# Nanobody swaps against a DUF503 protein

The target is a bacterial DUF503 domain-containing protein.

Target sequence: MIIGVRTFDLYIPGCRSLKEKRFVVKSLRDKIRSRFNVSVAEVDHHDLWQRVKIAVVVVNTSADYTNGLLDKVLQIVESERRVNIIEIQTELL

Starting nanobody, numbered sequentially along the chain: QVQLVETGGGLVQPGGSLRLSCTASGFTVITSYMTWYRQAPGKQRELVAVIQRGDGRTNYTDSVRGRFTISRDNTKNMVYLQMNSLKPEDTAVYYCNVPGYNSWGQGTQVTVSS

Predicted starting complex, target first:
Amino acid sequence: MIIGVRTFDLYIPGCRSLKEKRFVVKSLRDKIRSRFNVSVAEVDHHDLWQRVKIAVVVVNTSADYTNGLLDKVLQIVESERRVNIIEIQTELL
Amino acid sequence: QVQLVETGGGLVQPGGSLRLSCTASGFTVITSYMTWYRQAPGKQRELVAVIQRGDGRTNYTDSVRGRFTISRDNTKNMVYLQMNSLKPEDTAVYYCNVPGYNSWGQGTQVTVSS
Repeated sequence: MIIGVRTFDLYIPGCRSLKEKRFVVKSLRDKIRSRFNVSVAEVDHHDLWQRVKIAVVVVNTSADYTNGLLDKVLQIVESERRVNIIEIQTELL
Repeated sequence: QVQLVETGGGLVQPGGSLRLSCTASGFTVITSYMTWYRQAPGKQRELVAVIQRGDGRTNYTDSVRGRFTISRDNTKNMVYLQMNSLKPEDTAVYYCNVPGYNSWGQGTQVTVSS
């Protein structure tokens, strides 16, 4: 059993309220979940309008498949023009 | 081991310009998400500018947008912050940063005063 976790520390330029932030985060989460069977959660920076940390979690039997899936998720996050990646961390358990 | 060394700070009049440099070792800047932060006395460290790996897309906090430019030189493994139209509110210690790098160097002091 392989558990893949990738966290994204994101900057949301121009965001001026928690409501606006939640809209951006929901849109990104929905894009990821529409393509992959993964769990996505907001895990830090809850009080900040222009910062969010999200975690993407997947369970699988193959490390290669898990890394490949997480890389495709990374491509979605990198393509999202409303956010910028400040930091990523990846862990396989 | 990862090291980042910030240089180029100084004392400048309002409306002036400075170019900060960040010399990177132990990793390659083109394959990294690079950031500039700043910290004024009594304040939390705040994001200033980001440059994405690969395509080099940049972004800035609202307070510096249009005045500051982040860039990189892949052959020298360096990141820059060009700061124009400086204001007293820009006075801070400036730090560059890379993901997974959890120690902060000395930074470089920028002081904008009349």

All structures and binding effects here come from computation rather than measurement.

## Step 1: Y33N + N59H

Q: In what direction, if any, would Y33N + N59H move binding to the target?

A: Downward, by prediction, so the starting design remains the parent, the best design so far. In the binder's CDR1, Y33 hydrogen-bonds to target E78 and rests against I85 and I88. In CDR2, N59 touches target P13 and hydrogen-bonds to N84. The variant has no reliable pose, but a small asparagine may lack the ring's reach, and histidine may misalign the other hydrogen bond.

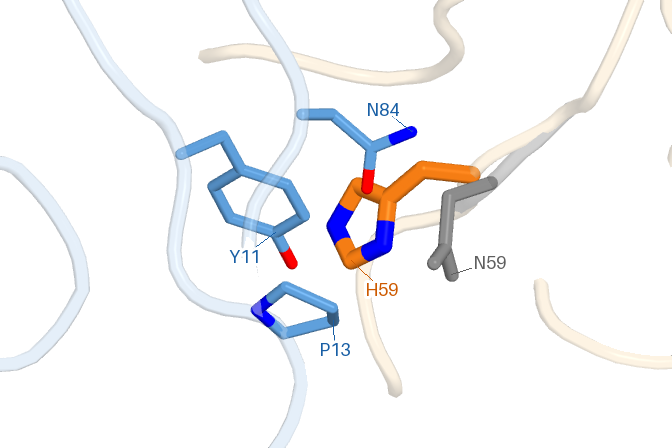
N59H overlaid on the parent's pose near target Y11, P13 and N84, with the old side chain gray, the new one orange and target residues blue. The close-ups each come from a single predicted structure, whose polar contacts are dashed; the text follows the consensus of the predictions, so the two can differ.

## Step 2: R53N + R57Q

Q: Does R53N + R57Q leave binding unchanged?

A: No, predicted binding goes down, and the parent stays. Both arginines sit in CDR2: R53 forms a salt bridge with E78 on a target helix, while R57 hydrogen-bonds to the target backbone at E78 and V83. The variant cannot be placed with confidence. Shorter, neutral amides probably sacrifice more than they gain by easing repulsion from target R81.

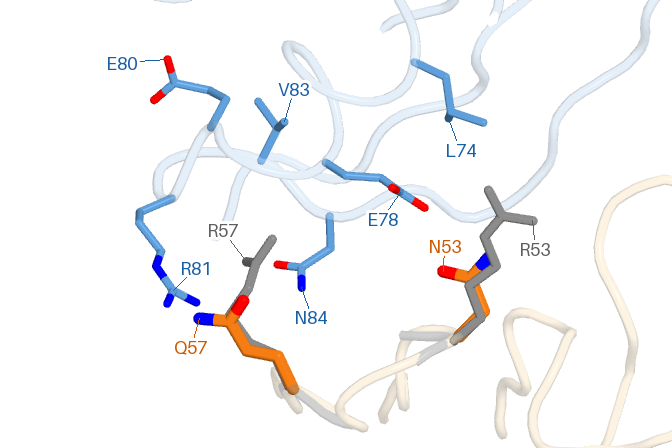
R53N + R57Q overlaid on the parent's pose near target E78, R81 and V83.

## Step 3: T31D + Y33F

Q: What's T31D + Y33F likely to do to binding?

A: Enhance it, according to the prediction, and this variant becomes the parent. F33 gives up the hydrogen bond to target E78, but its ring lies against E78, I85 and I88. Binder T35, L47 and V50 also gain contact with target I86, while CDR1 position 31 has no steady partner before or after. Broader nonpolar packing may explain the gain, though neither swap is tested alone.

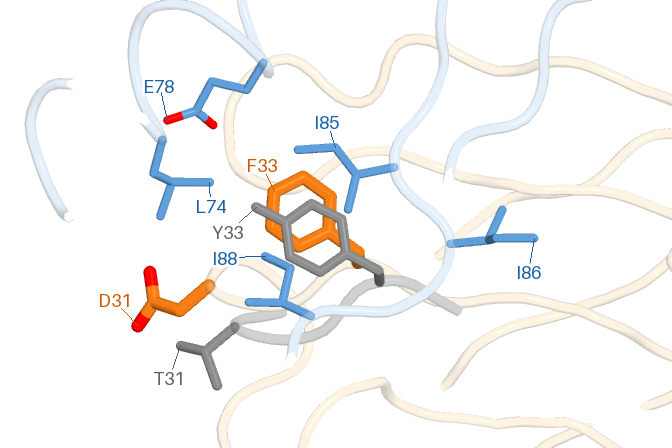
T31D + Y33F with target E78, I85, I86 and I88.

## Step 4: T35S + P99Y

Q: Is T35S + P99Y likely to make the binder stickier toward the target?

A: No, it is predicted to be much less sticky, and the pair is dropped. In the parent, T35 in CDR1 touches target I86, and P99 in CDR3 meets the target strand at I86 and E87. No dependable pose emerges. Serine lacks a methyl group that may help packing, and tyrosine may be too large beside the strand.

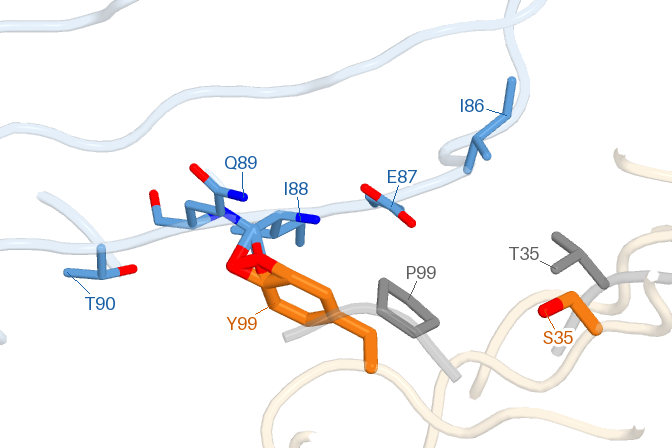
T35S + P99Y with target I86, E87 and I88.

## Step 5: R57K + N59T

Q: Does R57K + N59T make this nanobody a weaker binder?

A: Yes, far weaker as modelled, so the parent stands. Binder R57 hydrogen-bonds to the target backbone and leans on R81, while binder N59 touches target Y11 and P13 and bonds to N84. The new contacts are uncertain. Lysine keeps the charge and threonine stays polar, suggesting that exact hydrogen-bond geometry matters at one or both sites.

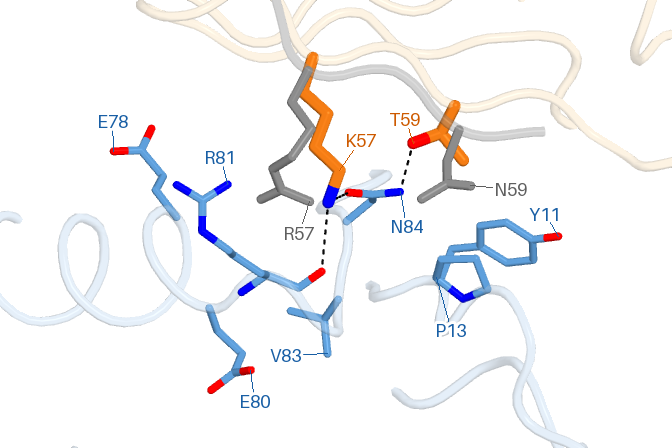
R57K + N59T with target Y11, P13, E78, R81, V83 and N84.

## Step 6: F33Y + Q52K

Q: Which way, if any, would F33Y + Q52K move binding?

A: Sharply downward in the prediction, and the variant is set aside. Tyrosine restores the starting residue facing target E78, I85 and I88. Lysine replaces CDR2's Q52, which lies against target N84 and hydrogen-bonds to the I85 backbone. Losing that amide is the more plausible cause, though there is no trustworthy pose to confirm it.

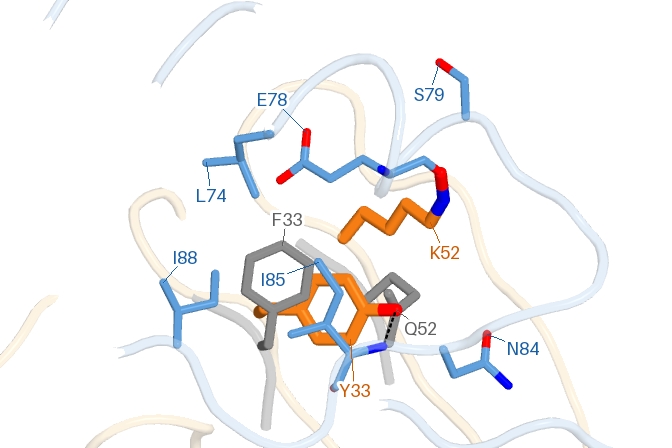
F33Y + Q52K with target E78, N84, I85 and I88.

## Step 7: T35I + R57W

Q: Does T35I + R57W leave binding unchanged?

A: No, computed binding falls steeply, and the parent is kept. Isoleucine adds bulk where binder T35 meets target I86. Tryptophan puts a rigid ring where binder R57 reaches the target backbone at E78 and V83. With the variant's placement unresolved, crowding and lost hydrogen bonds are both possible causes.

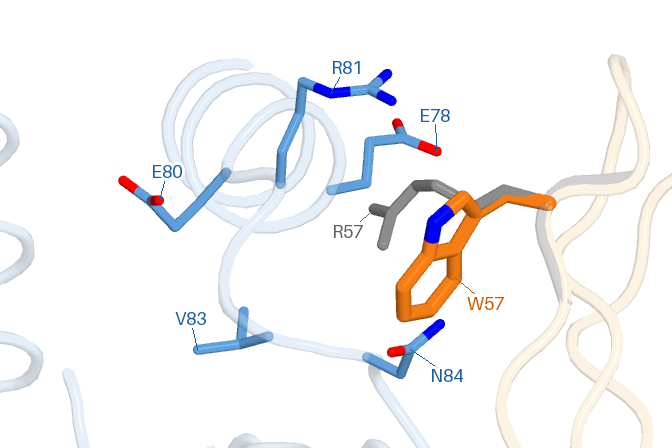
R57W overlaid on the parent's pose near target E78, R81 and V83.

## Step 8: F33Y + Y101R

Q: What's F33Y + Y101R likely to do to binding?

A: It is predicted to enhance it, and both swaps carry forward. Y33 regains its hydrogen bond to target E78 and keeps the ring's packing, although binder V50 loses touch with target I86. Position 101 in CDR3 makes no lasting contact as either residue. The new parent differs from the start only by T31D + Y101R, so direct contacts at the swapped sites do not explain its advantage over that design.

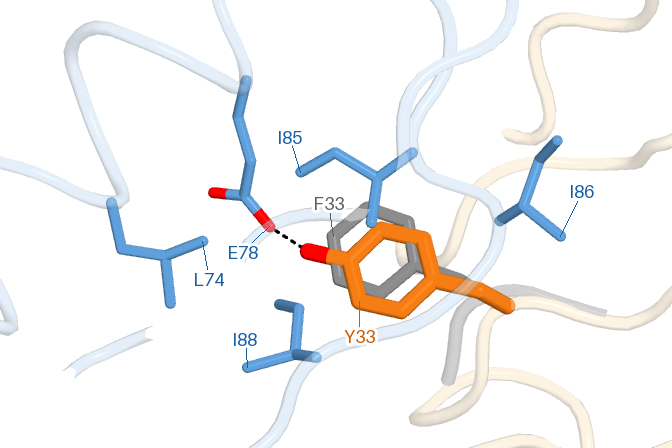
F33Y with target E78, I85, I86 and I88.

## Step 9: Y33M + V50H

Q: Is Y33M + V50H likely to make the binder stickier?

A: No, far less sticky by prediction, so neither swap is kept. Methionine lacks the ring and hydroxyl that binder Y33 presents to target E78, I85 and I88. In CDR2, histidine replaces a compact valine lying against target N84. The variant finds no convincing pose, perhaps because both substitutes fit this surface poorly.

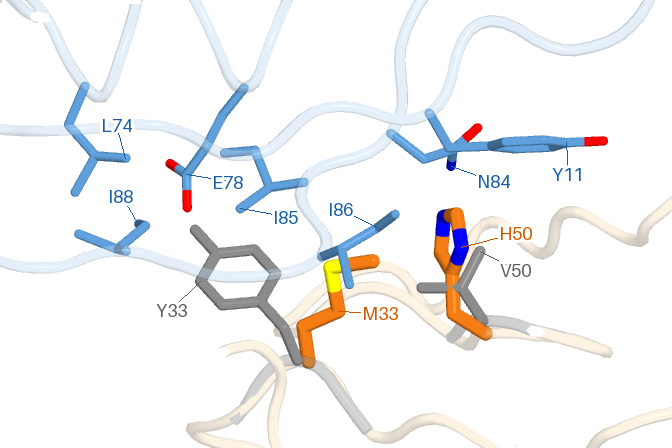
Y33M + V50H overlaid on the parent's pose near target E78, N84, I85 and I88.

## Step 10: T35S + N59Y

Q: Does T35S + N59Y make this a weaker binder of the target?

A: Yes, it is computed to be much weaker, and the parent holds. Binder T35 now only grazes target I86, whereas N59 sits against target P13 and hydrogen-bonds to N84. The variant's contacts are unknown, but a bulky tyrosine in that small polar site seems the likelier problem.

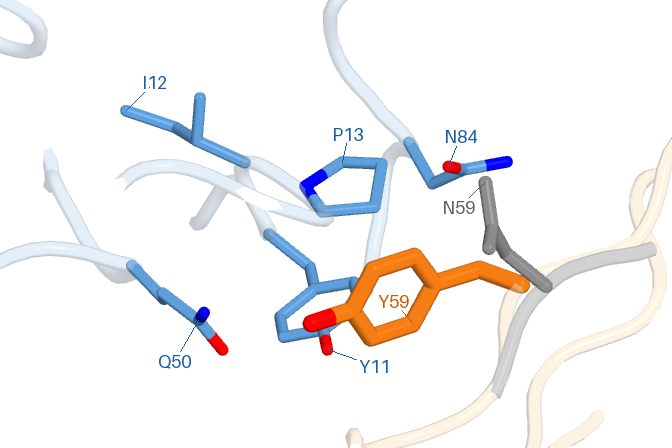
N59Y overlaid on the parent's pose near target Y11, P13 and N84.

## Step 11: S32Y + P99I

Q: In what direction, if any, would S32Y + P99I move binding?

A: Far downward, as modelled, leaving the parent in place. S32 in CDR1 has no steady target contact, and binder P99 rests on target E87. No reliable pose is found. Branched isoleucine could crowd the target strand, or the added tyrosine could disturb the loop that carries binder Y33.

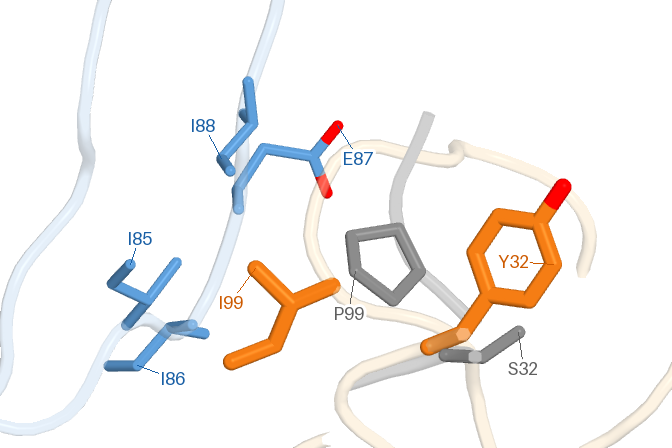
S32Y + P99I overlaid on the parent's pose near target I85, I86, E87 and I88.

## Step 12: R53L + P99F

Q: Does R53L + P99F leave binding unchanged?

A: No, predicted binding drops greatly, and the pair is discarded. Leucine cannot reproduce the salt bridge from binder R53 to target E78, and phenylalanine brings a large ring to the position facing target E87. Although the pose is uncertain, these greasy side chains seem poorly matched to acidic partners.

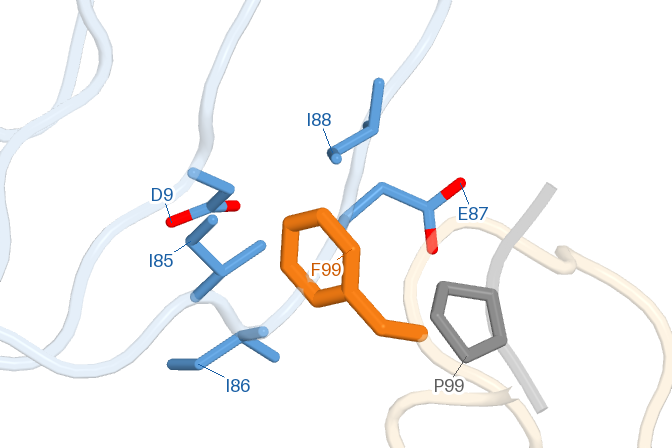
P99F overlaid on the parent's pose near target D9, I86, E87 and I88.

## Step 13: Y33K + R53L

Q: What's Y33K + R53L likely to do to binding?

A: It is expected to diminish it severely, so the parent continues. Binder Y33 and R53 both hold target E78. Lysine could in principle replace the lost charge pairing, but no settled pose supports that, and it probably covers target I85 and I88 less well than a ring.

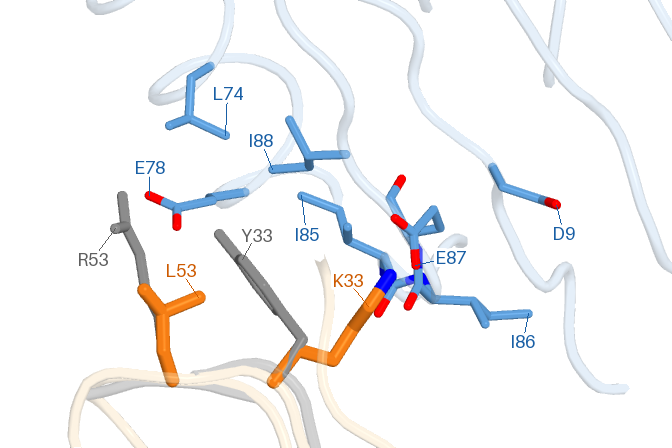
Y33K + R53L overlaid on the parent's pose near target E78, I85 and I88.

## Step 14: Y33R + P99Y

Q: Is Y33R + P99Y likely to make the binder stickier toward the target?

A: No, it is modelled as far less sticky and goes no further. Arginine puts a charge where binder Y33 covers target I85 and I88, and tyrosine again enlarges the position beside target E87. The new arrangement is unclear, but the result fits a preference for a ring at 33 and little bulk at 99.

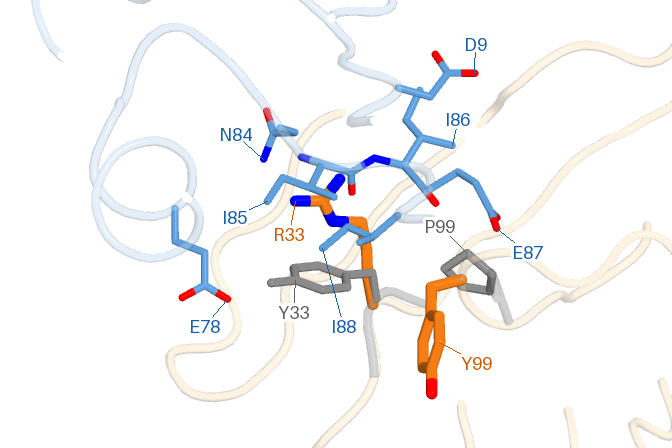
Y33R + P99Y overlaid on the parent's pose near target E78, I85, E87 and I88.

## Step 15: Q52V + N59V

Q: Does Q52V + N59V make the nanobody a weaker binder?

A: Yes, much weaker in the prediction, and the parent is retained. Binder Q52 hydrogen-bonds to the backbone of target I85, and binder N59 to target N84. Valine's side chain can make neither bond, which may be why the variant has no well-defined pose.

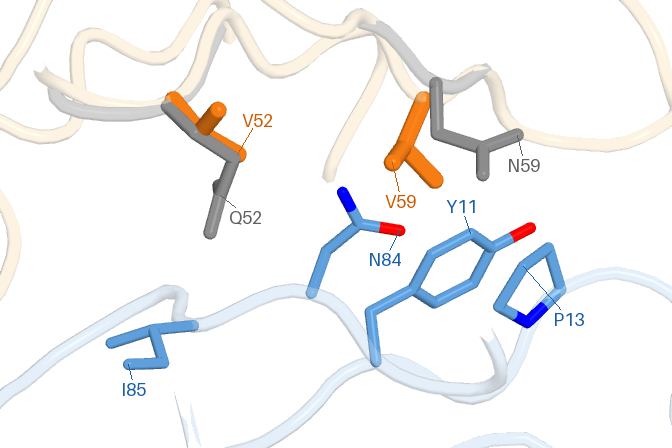
Q52V + N59V overlaid on the parent's pose near target P13, N84 and I85.

## Step 16: T35S + N59K

Q: Which way, if any, would T35S + N59K move binding?

A: Steeply downward, by computation, so both swaps are dropped. Serine trims a residue that only brushes target I86, while lysine puts a long, charged chain where binder N59 meets target P13 and N84. No firm pose shows the cause. Losing the amide is plausible, but T35S also appears only in losing variants and cannot be cleared.

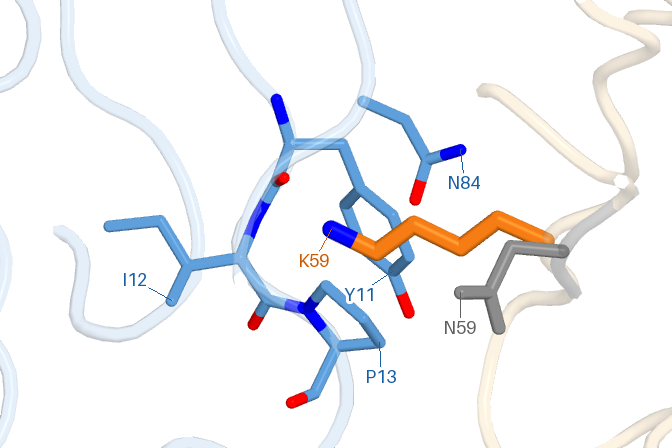
N59K overlaid on the parent's pose near target Y11, P13 and N84.

## Step 17: V50I + P99S

Q: Does V50I + P99S leave binding unchanged?

A: No, predicted binding goes up, making this the new parent. Binder I50 keeps valine's contact with target N84 and, one carbon larger, also reaches target Y11. Binder S99 still lies against target E87 and adds a hydrogen bond to the I88 backbone. Unlike proline, serine can donate hydrogen bonds, and it remains small. Either new contact, or both, could account for the gain.

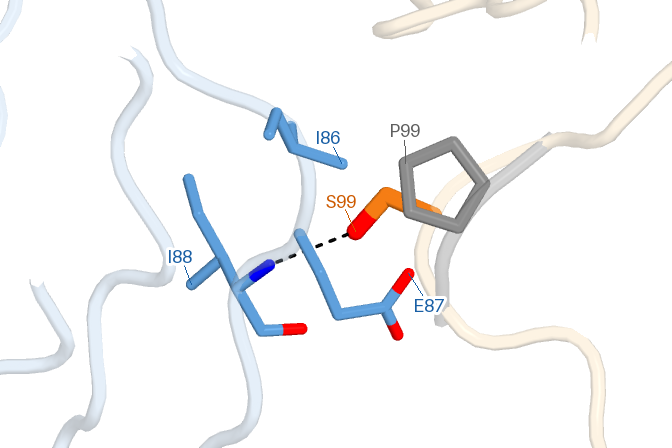
P99S with target I86, E87 and I88.

## Step 18: Q52Y + R57Q

Q: What's Q52Y + R57Q likely to do to binding?

A: Diminish it greatly, the prediction says, so the parent stays. Binder Q52 and R57 hydrogen-bond to the target backbone at I85 and V83, respectively. The variant cannot be positioned reliably. Tyrosine may be too bulky beside target N84, and glutamine may fall short of V83 even as it removes the like charge near R81.

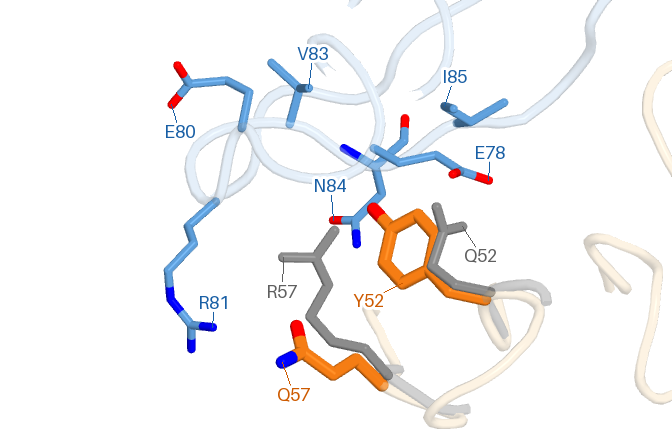
Q52Y + R57Q with target R81, V83, N84 and I85.

## What this target wants from a binder

The best design carries T31D + V50I + P99S + Y101R. It is predicted to bind far better than the start, with a confidently modelled interface.

Final sequence: QVQLVETGGGLVQPGGSLRLSCTASGFTVIDSYMTWYRQAPGKQRELVAIIQRGDGRTNYTDSVRGRFTISRDNTKNMVYLQMNSLKPEDTAVYYCNVSGRNSWGQGTQVTVSS

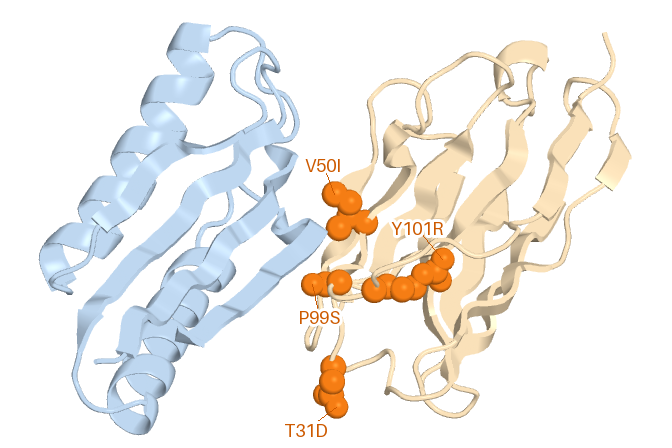
The final complex, with the target pale blue, the binder pale orange and side chains that differ from the start as orange spheres.

The predictions favor a binder that combines packing and hydrogen bonds along the target's N84 to I88 strand while holding E78 on the helix. That means tyrosine or phenylalanine at binder position 33, arginine at 53 for the salt bridge, and Q52, R57 and N59 for hydrogen bonds to target I85, V83 and N84. They also favor an aliphatic residue such as isoleucine at 50 and a small one such as serine at 99. Framework residues L47, Y60 and T61 engage target Y11, and the backbone of binder G100 bonds to target E87. Binder D31 and R101 accompany gains without steady contacts of their own.

Because the swaps come in pairs, individual effects remain inferences. On that footing, the predictions argue against removing the ring at binder position 33, replacing the CDR2 amides and arginines that touch the target, or placing a bulky side chain at 99.